User: The target is a lipocalin-like domain-containing protein from Thalassotalea.

Target sequence: MGLNKPYNRALLVGDWFSTATNEQGDSLSEFAHLSADGSFEFRFVRQNKAGELIEEAIEYGDWGLVGNVHFTITKSEFIENEHFAADLNDENNYHAYHVTRLDSHVFVYQHVETQEEYVLRRLSPSVGMC

Starting minibinder: SSREIELDTNVESGEDFLEQIKELFREYPSFSDEEVEYIREAIREVAGNPLEGYFLGLRIKKLLRELEANQ

A model of the two together, with the target as the first chain:
Amino acid sequence: MGLNKPYNRALLVGDWFSTATNEQGDSLSEFAHLSADGSFEFRFVRQNKAGELIEEAIEYGDWGLVGNVHFTITKSEFIENEHFAADLNDENNYHAYHVTRLDSHVFVYQHVETQEEYVLRRLSPSVGMC
Amino acid sequence: SSREIELDTNVESGEDFLEQIKELFREYPSFSDEEVEYIREAIREVAGNPLEGYFLGLRIKKLLRELEANQ
Repeated sequence: MGLNKPYNRALLVGDWFSTATNEQGDSLSEFAHLSADGSFEFRFVRQNKAGELIEEAIEYGDWGLVGNVHFTITKSEFIENEHFAADLNDENNYHAYHVTRLDSHVFVYQHVETQEEYVLRRLSPSVGMC
Repeated sequence: SSREIELDTNVESGEDFLEQIKELFREYPSFSDEEVEYIREAIREVAGNPLEGYFLGLRIKKLLRELEANQ
């Protein structure tokens, strides 16, 4: 078996984000927390120009990295103050990506089926003044 | 029976696209896996980036739940 491990799993553990603005001027953000135990929490936030929360969704599940393949399995969602268990027979809760860049600041990956590219930046730790 | 659904992704806004989705959901009570994937591809084409696509998809998911609850 030939093993290809171009990317360091330990480097992927942590907090990541991306942000965009839509045509209405809303702020769209993703905050991804990848835990060393293989669990994740992805929080999606939409805010209007005034900074008011319009929509929020949180996905929970499992993630991994094998060689250059990153994968996620969504196991539950939190939407509008209500929890939904994911249907694990639904293939739309399973995603695989090819990692194309991973360093201390940037994580770039591309969905193996749709070819859609995602770019996340490492979220700097909040400096709490003790 | 087999059918083909059509969505026009050359729209002026995401709201125009959502109106098409609402009409589609009113006309058909359910969708096959292939039709779901077609809708997802249309979302990606309209959205222009993954975050817009996520939220457009979230709004569509909410619409579907509302329609199912009203049946």

All structures and binding effects here come from computational prediction, not laboratory measurement.

What does the mutation L58R, in the binder's third helix, do?

Model: It is predicted to impair binding, so the starting design remains the template. Like leucine, arginine lies against the target's Ala57 and Ile79, and it adds salt bridges to Glu59 and Glu77. However, binder Arg59 and Lys62 lose contacts with target Glu55, which may offset the gain.

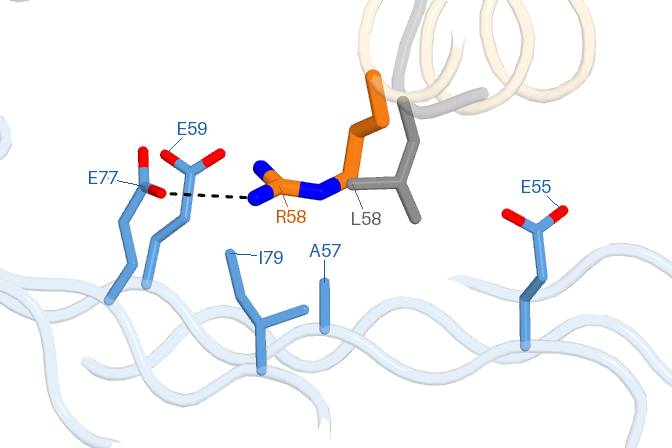
L58R near target Glu55, Ala57, Glu59, Glu77 and Ile79, with the old side chain gray, the new one orange and target residues blue. Only one of the repeated predictions is pictured each time, with dashes for its possible hydrogen bonds; a bond that most other predictions lack is treated as absent in the text.

User: What about F55Q, in the same helix?

Model: This is expected to hurt badly. Binder Phe55 rests against the target's strand residues Leu28, Phe44, Val45, Arg46 and Glu55. With glutamine, no reliable bound arrangement emerges, probably because a polar amide cannot replace the ring on this partly hydrophobic surface.

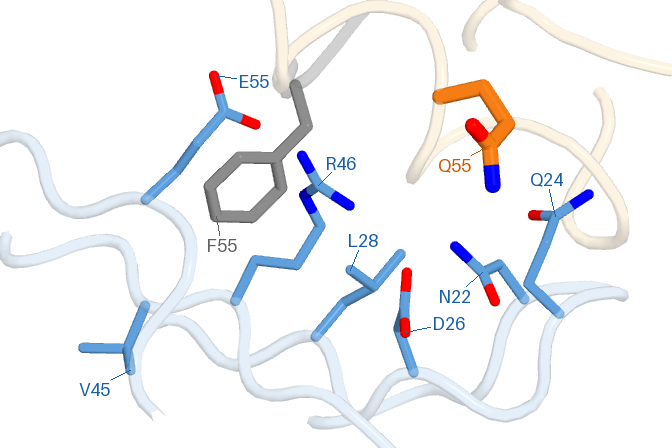
F55Q superimposed on the template's pose, near target Leu28, Val45, Arg46 and Glu55.

User: And G48R, in the loop before that helix?

Model: G48R is predicted to improve binding, and this candidate becomes the template. Glycine has no lasting target contact, whereas arginine hydrogen-bonds to the target's Thr21 backbone, lies along Asn22 and Glu23, and forms a salt bridge with Glu23. That added reach apparently outweighs binder Glu52 losing touch with target Asn22 and Leu28.

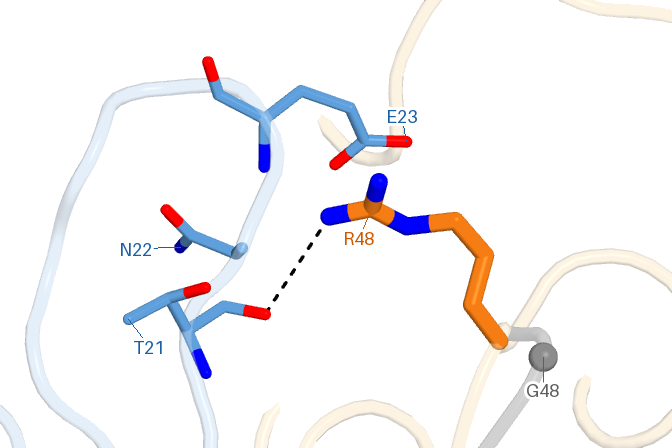
G48R with target Thr21, Asn22 and Glu23.

User: How does E12P, in another loop, fare?

Model: Predicted binding is about the same, so the template stays. The glutamate only grazes target Glu23, and proline makes no persistent contact, so little seems to be at stake.

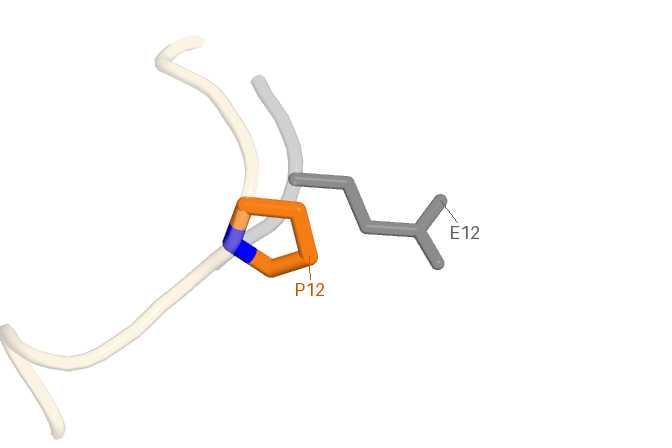
E12P, with no target residue close enough to draw.

User: What if Phe55 becomes tryptophan, F55W?

Model: That is predicted to impair binding severely. Tryptophan keeps phenylalanine's partners and adds target Glu56, but binder Leu51 loses target Glu30, and binder Leu58 loses target Glu55. The larger ring may disturb its neighbours' fit, suggesting that being aromatic is not enough here.

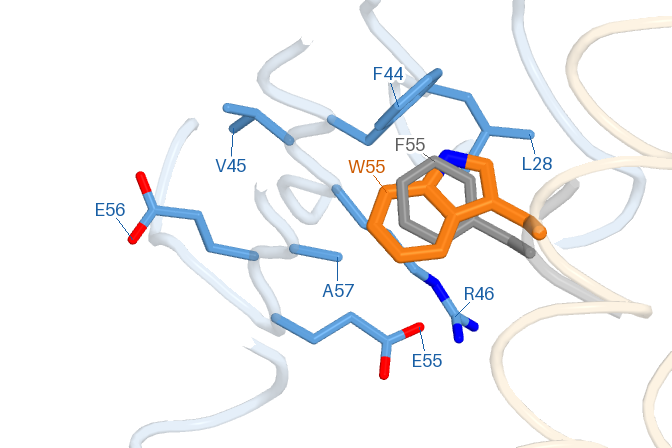
F55W among target Leu28, Phe44, Val45, Arg46, Glu55 and Glu56.

User: And L51I, near the start of the third helix?

Model: It is expected to hurt. Leucine nestles among the target's Thr19, Ala20, Leu28, Ser29, Glu30 and Phe44. Isoleucine gains target Ser18 but loses Ala20 and Phe44. Both side chains are hydrophobic, so branching closer to the backbone probably fits less well.

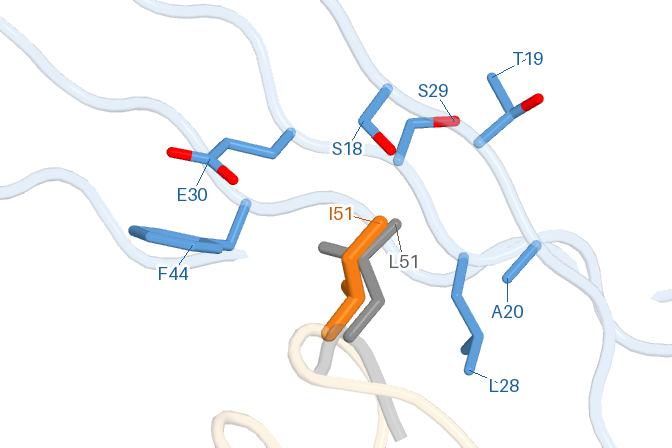
L51I with target Ser18, Ala20, Leu28 and Phe44.

User: What does L58R do now that the template carries Arg48?

Model: Little change in binding is predicted, and leucine stays. Arginine again pairs with target Glu59 and Glu77, while binder Lys62 loses target Glu55 and Glu80, and binder Arg65 leaves target Phe84. On both templates, the new salt bridges seem to come at the expense of existing contacts.

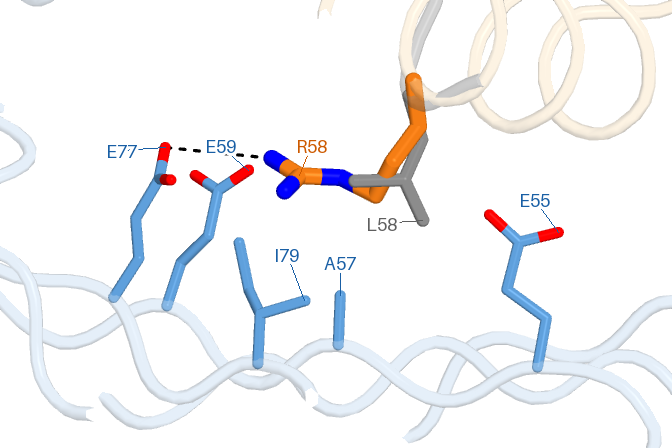
L58R beside target Glu55, Ala57, Glu59, Glu77 and Ile79.

User: How about L51Q?

Model: Glutamine is predicted to impair binding. It hydrogen-bonds to target Ser18 and still meets Ala20 and Leu28, but gives up leucine's other partners, including Phe44. The polar bond probably cannot repay the lost packing.

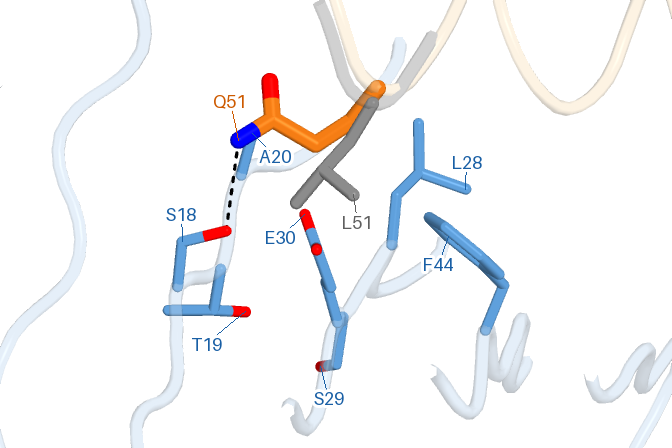
L51Q with target Ser18, Ala20, Leu28 and Phe44.

User: What happens with G53T and E68K in the third helix, plus Q71N at the binder's tail?

Model: Together they are expected to help, and all three enter the template. Unlike glycine, Thr53 hydrogen-bonds to target Glu116, and binder Tyr54 gains packing against target Glu59. Positions 68 and 71 have no lasting target contact before or after. Threonine offers a plausible explanation, but this candidate cannot separate the three mutations.

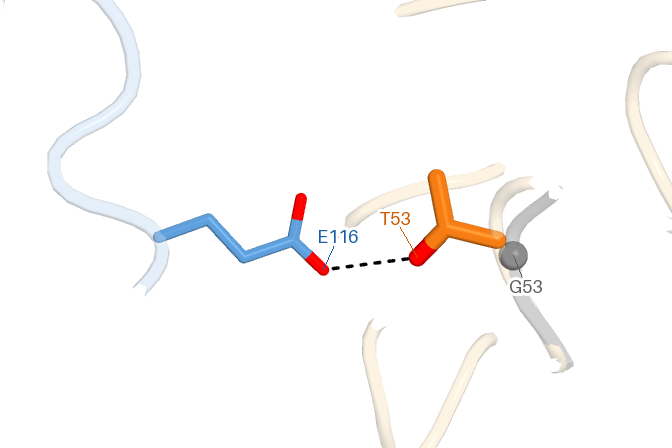
G53T beside target Glu116.

User: And D33L, in the second helix?

Model: This mutation is expected to hurt. Neither side chain engages the target. Elsewhere, binder Arg48 loses its salt bridge to target Glu23, while binder Arg40 and Glu52 gain contacts. The lost bridge could matter, but any link to position 33 is indirect.

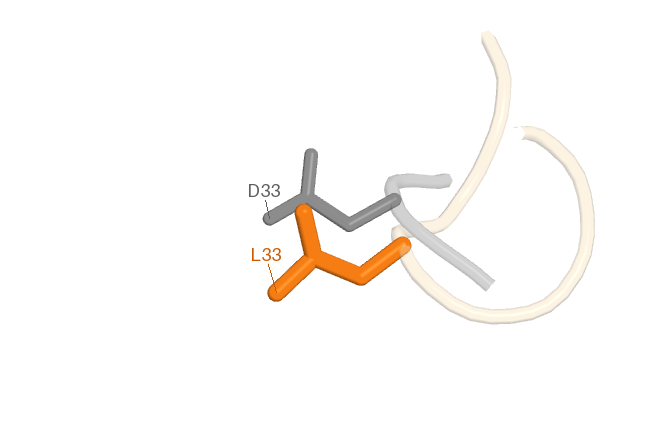
D33L, with the earlier binder superimposed on the new pose and no target residue near enough to draw.

User: What about E37I and R44W in the second helix, with R59K in the third?

Model: The combination is predicted to impair binding greatly. Ile37 loses glutamate's faint contact with target Asn92, and binder Arg40 also leaves that residue. Trp44 keeps arginine's contact with target Thr114. Lys59 remains near the target's positively charged Arg46 but no longer rests against Glu55. These losses may add up, though no single mutation can be blamed.

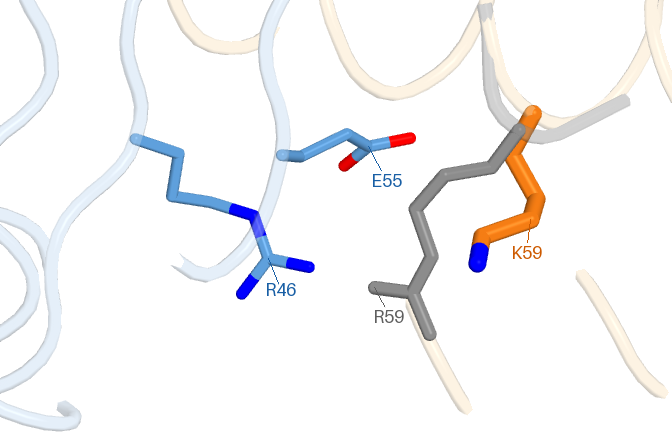
R59K with target Arg46 and Glu55.

User: How does E52Q, in the third helix, turn out?

Model: It is expected to hurt. Glutamine removes a negative charge near target Glu23, hydrogen-bonds to the target's Thr21 backbone and touches Asn22 and Leu28. Yet binder Arg48 loses both its packing and its salt bridge with target Glu23, an interaction that may be worth more than the gains.

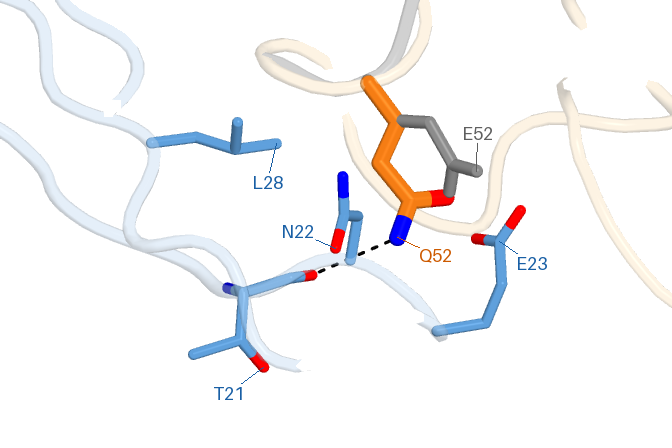
E52Q near target Thr21, Asn22, Glu23 and Leu28.

User: And G57N, further along that helix?

Model: Binding is expected to stay much the same, and the template keeps glycine. Although position 57 lies among interface residues, neither glycine nor asparagine makes sustained contact with the target.

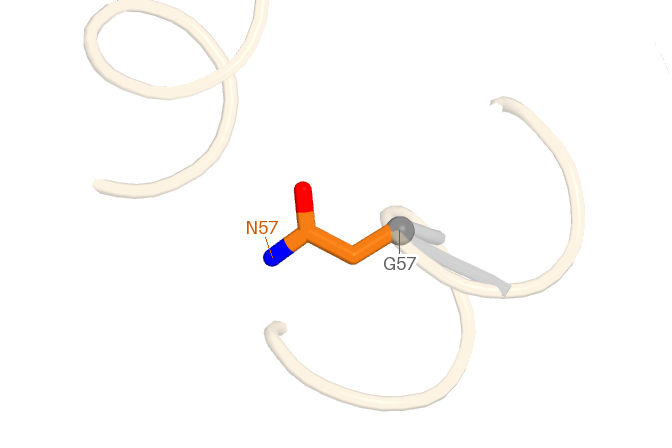
G57N, with no target residue within drawing range.

User: What about S2N near the binder's start, E23A in its first helix and D33L in its second?

Model: This candidate is predicted to impair binding. None of these binder positions engages the target before or after, so contacts do not explain the result. D33L is unfavorable alone too, but the roles of the other two are unresolved.

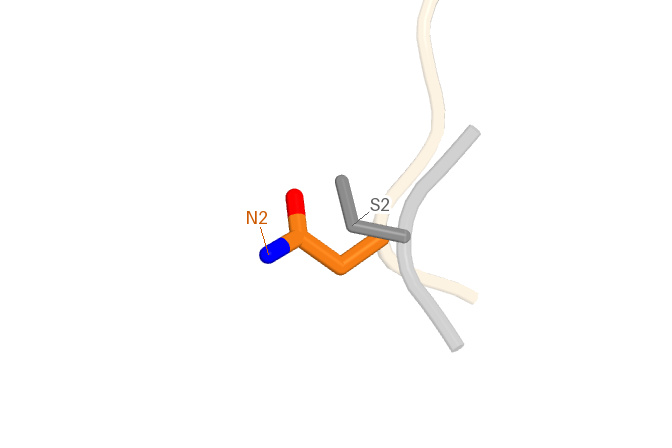
S2N, with no target residue close enough to show.

User: What does L51I do on the current template?

Model: Again it is expected to hurt. Isoleucine trades target Ala20 and Phe44 for Ser18, as before. Binder Asn49 picks up target Ala20 on both templates, apparently without making up for leucine's fit.

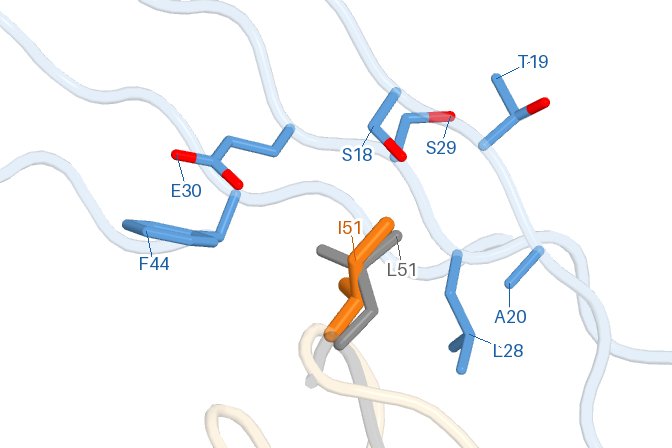
L51I among target Ser18, Thr19, Ala20, Leu28 and Phe44.

User: And Y54M, F55D and R65I together, all in the third helix?

Model: They are predicted to impair binding drastically, leaving no dependable model of the complex. In the template, Tyr54 touches the target's Phe44 and Ala57 and hydrogen-bonds to Glu59, Phe55 covers the patch around target Leu28, and Arg65 meets target Glu77 and Phe84. Putting a charged aspartate on that patch is a likely problem, given F55Q, but the other mutations may contribute.

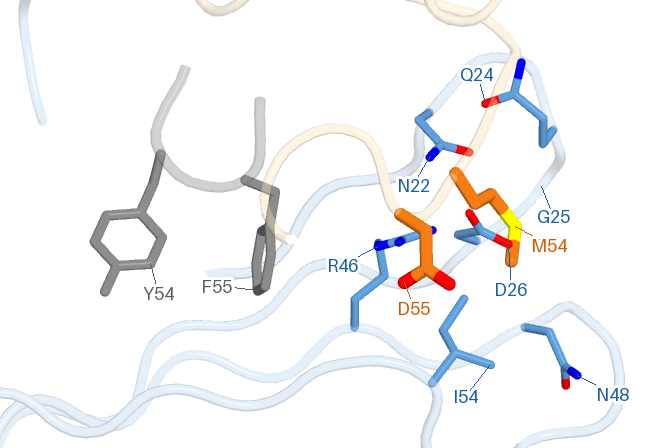
F55D and Y54M superimposed on the template's pose, near target Asn22, Gln24, Asp26 and Arg46.

User: How about R40K, in the second helix?

Model: Lysine is expected to hurt. Arginine leans against target Asn92, while lysine hydrogen-bonds to it instead. The charge is unchanged, so arginine's broad, flat tip may suit this spot better.

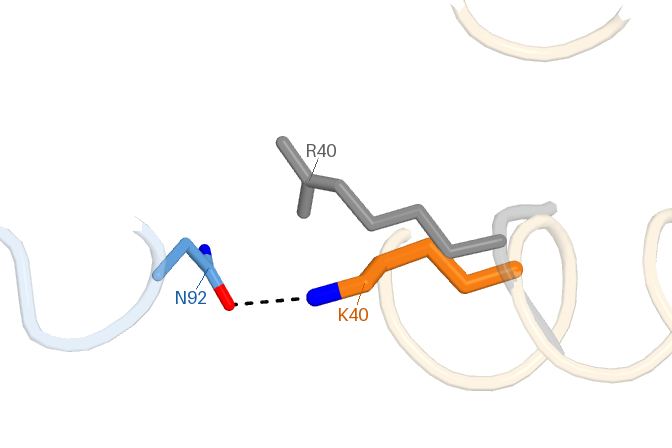
R40K beside target Asn92.

User: What does T53R do?

Model: It is predicted to impair binding sharply. Threonine's hydrogen bond to target Glu116 gives way to packing and a salt bridge, while binder Arg48 loses its packing against target Glu23. Arginine may be too bulky at this third-helix position, though the contacts hardly explain so large an effect.

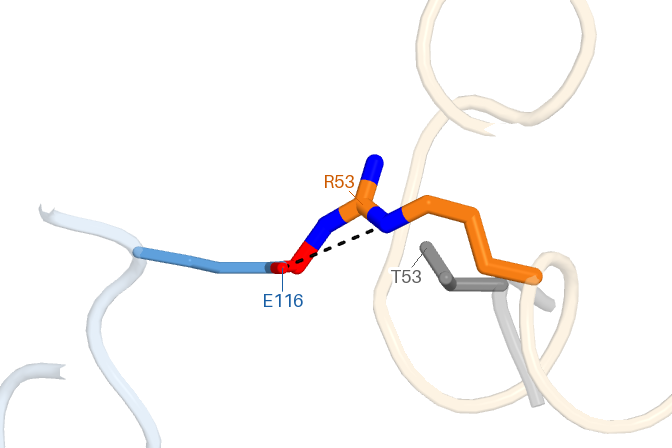
T53R with target Glu116.

User: And E12R?

Model: No real change in binding is expected, so it is not adopted. Arginine brushes target Glu23 as lightly as glutamate does, and new contacts from binder Glu52 and Thr53 bring no evident benefit. As with proline, this loop position appears tolerant.

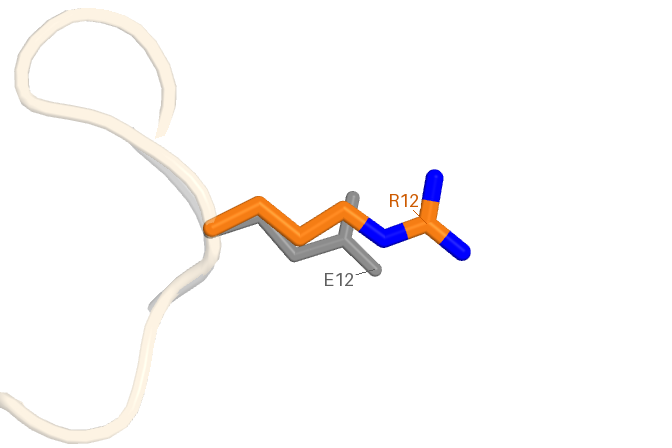
E12R, with no target residue near enough to show.

User: Which design is best overall, and what does this target want from a binder?

Model: The best carries G48R, G53T, E68K and Q71N, and is predicted to bind far better than the starting design.

Its sequence is: SSREIELDTNVESGEDFLEQIKELFREYPSFSDEEVEYIREAIREVARNPLETYFLGLRIKKLLRELKANN

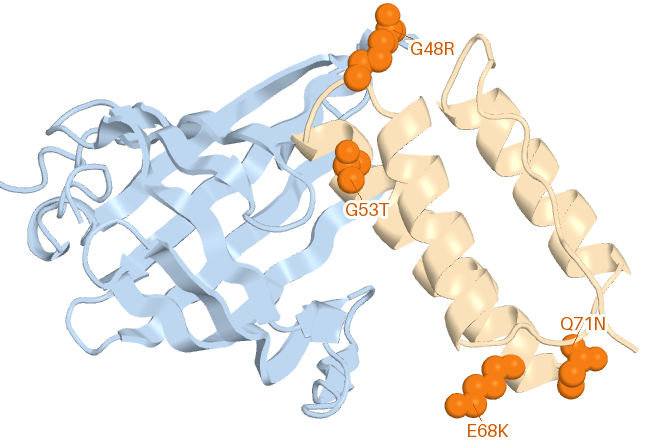
The whole final complex, with the target pale blue, the binder pale orange and side chains that differ from the start as orange spheres.

The predictions favor a binder whose third helix lays closely fitting hydrophobic side chains across the target's strands. Leucine at binder position 51 and phenylalanine at 55, both against target Leu28 and Phe44, outperform every replacement tried. Binder Pro50, Tyr54 and Leu58 extend that surface.

Around it, they favor binder Arg48 reaching target Glu23, and Arg40 against target Asn92. At position 53, a small hydrogen-bonding threonine is much preferred to arginine beside target Glu116. Binder Lys61, Lys62 and Arg65 complement the target's acidic Glu55, Glu77 and Glu80, though none is tested alone.

The predictions argue against polar or differently shaped residues at binder positions 51 and 55, leucine at 33, and new salt bridges or hydrogen bonds that displace existing contacts.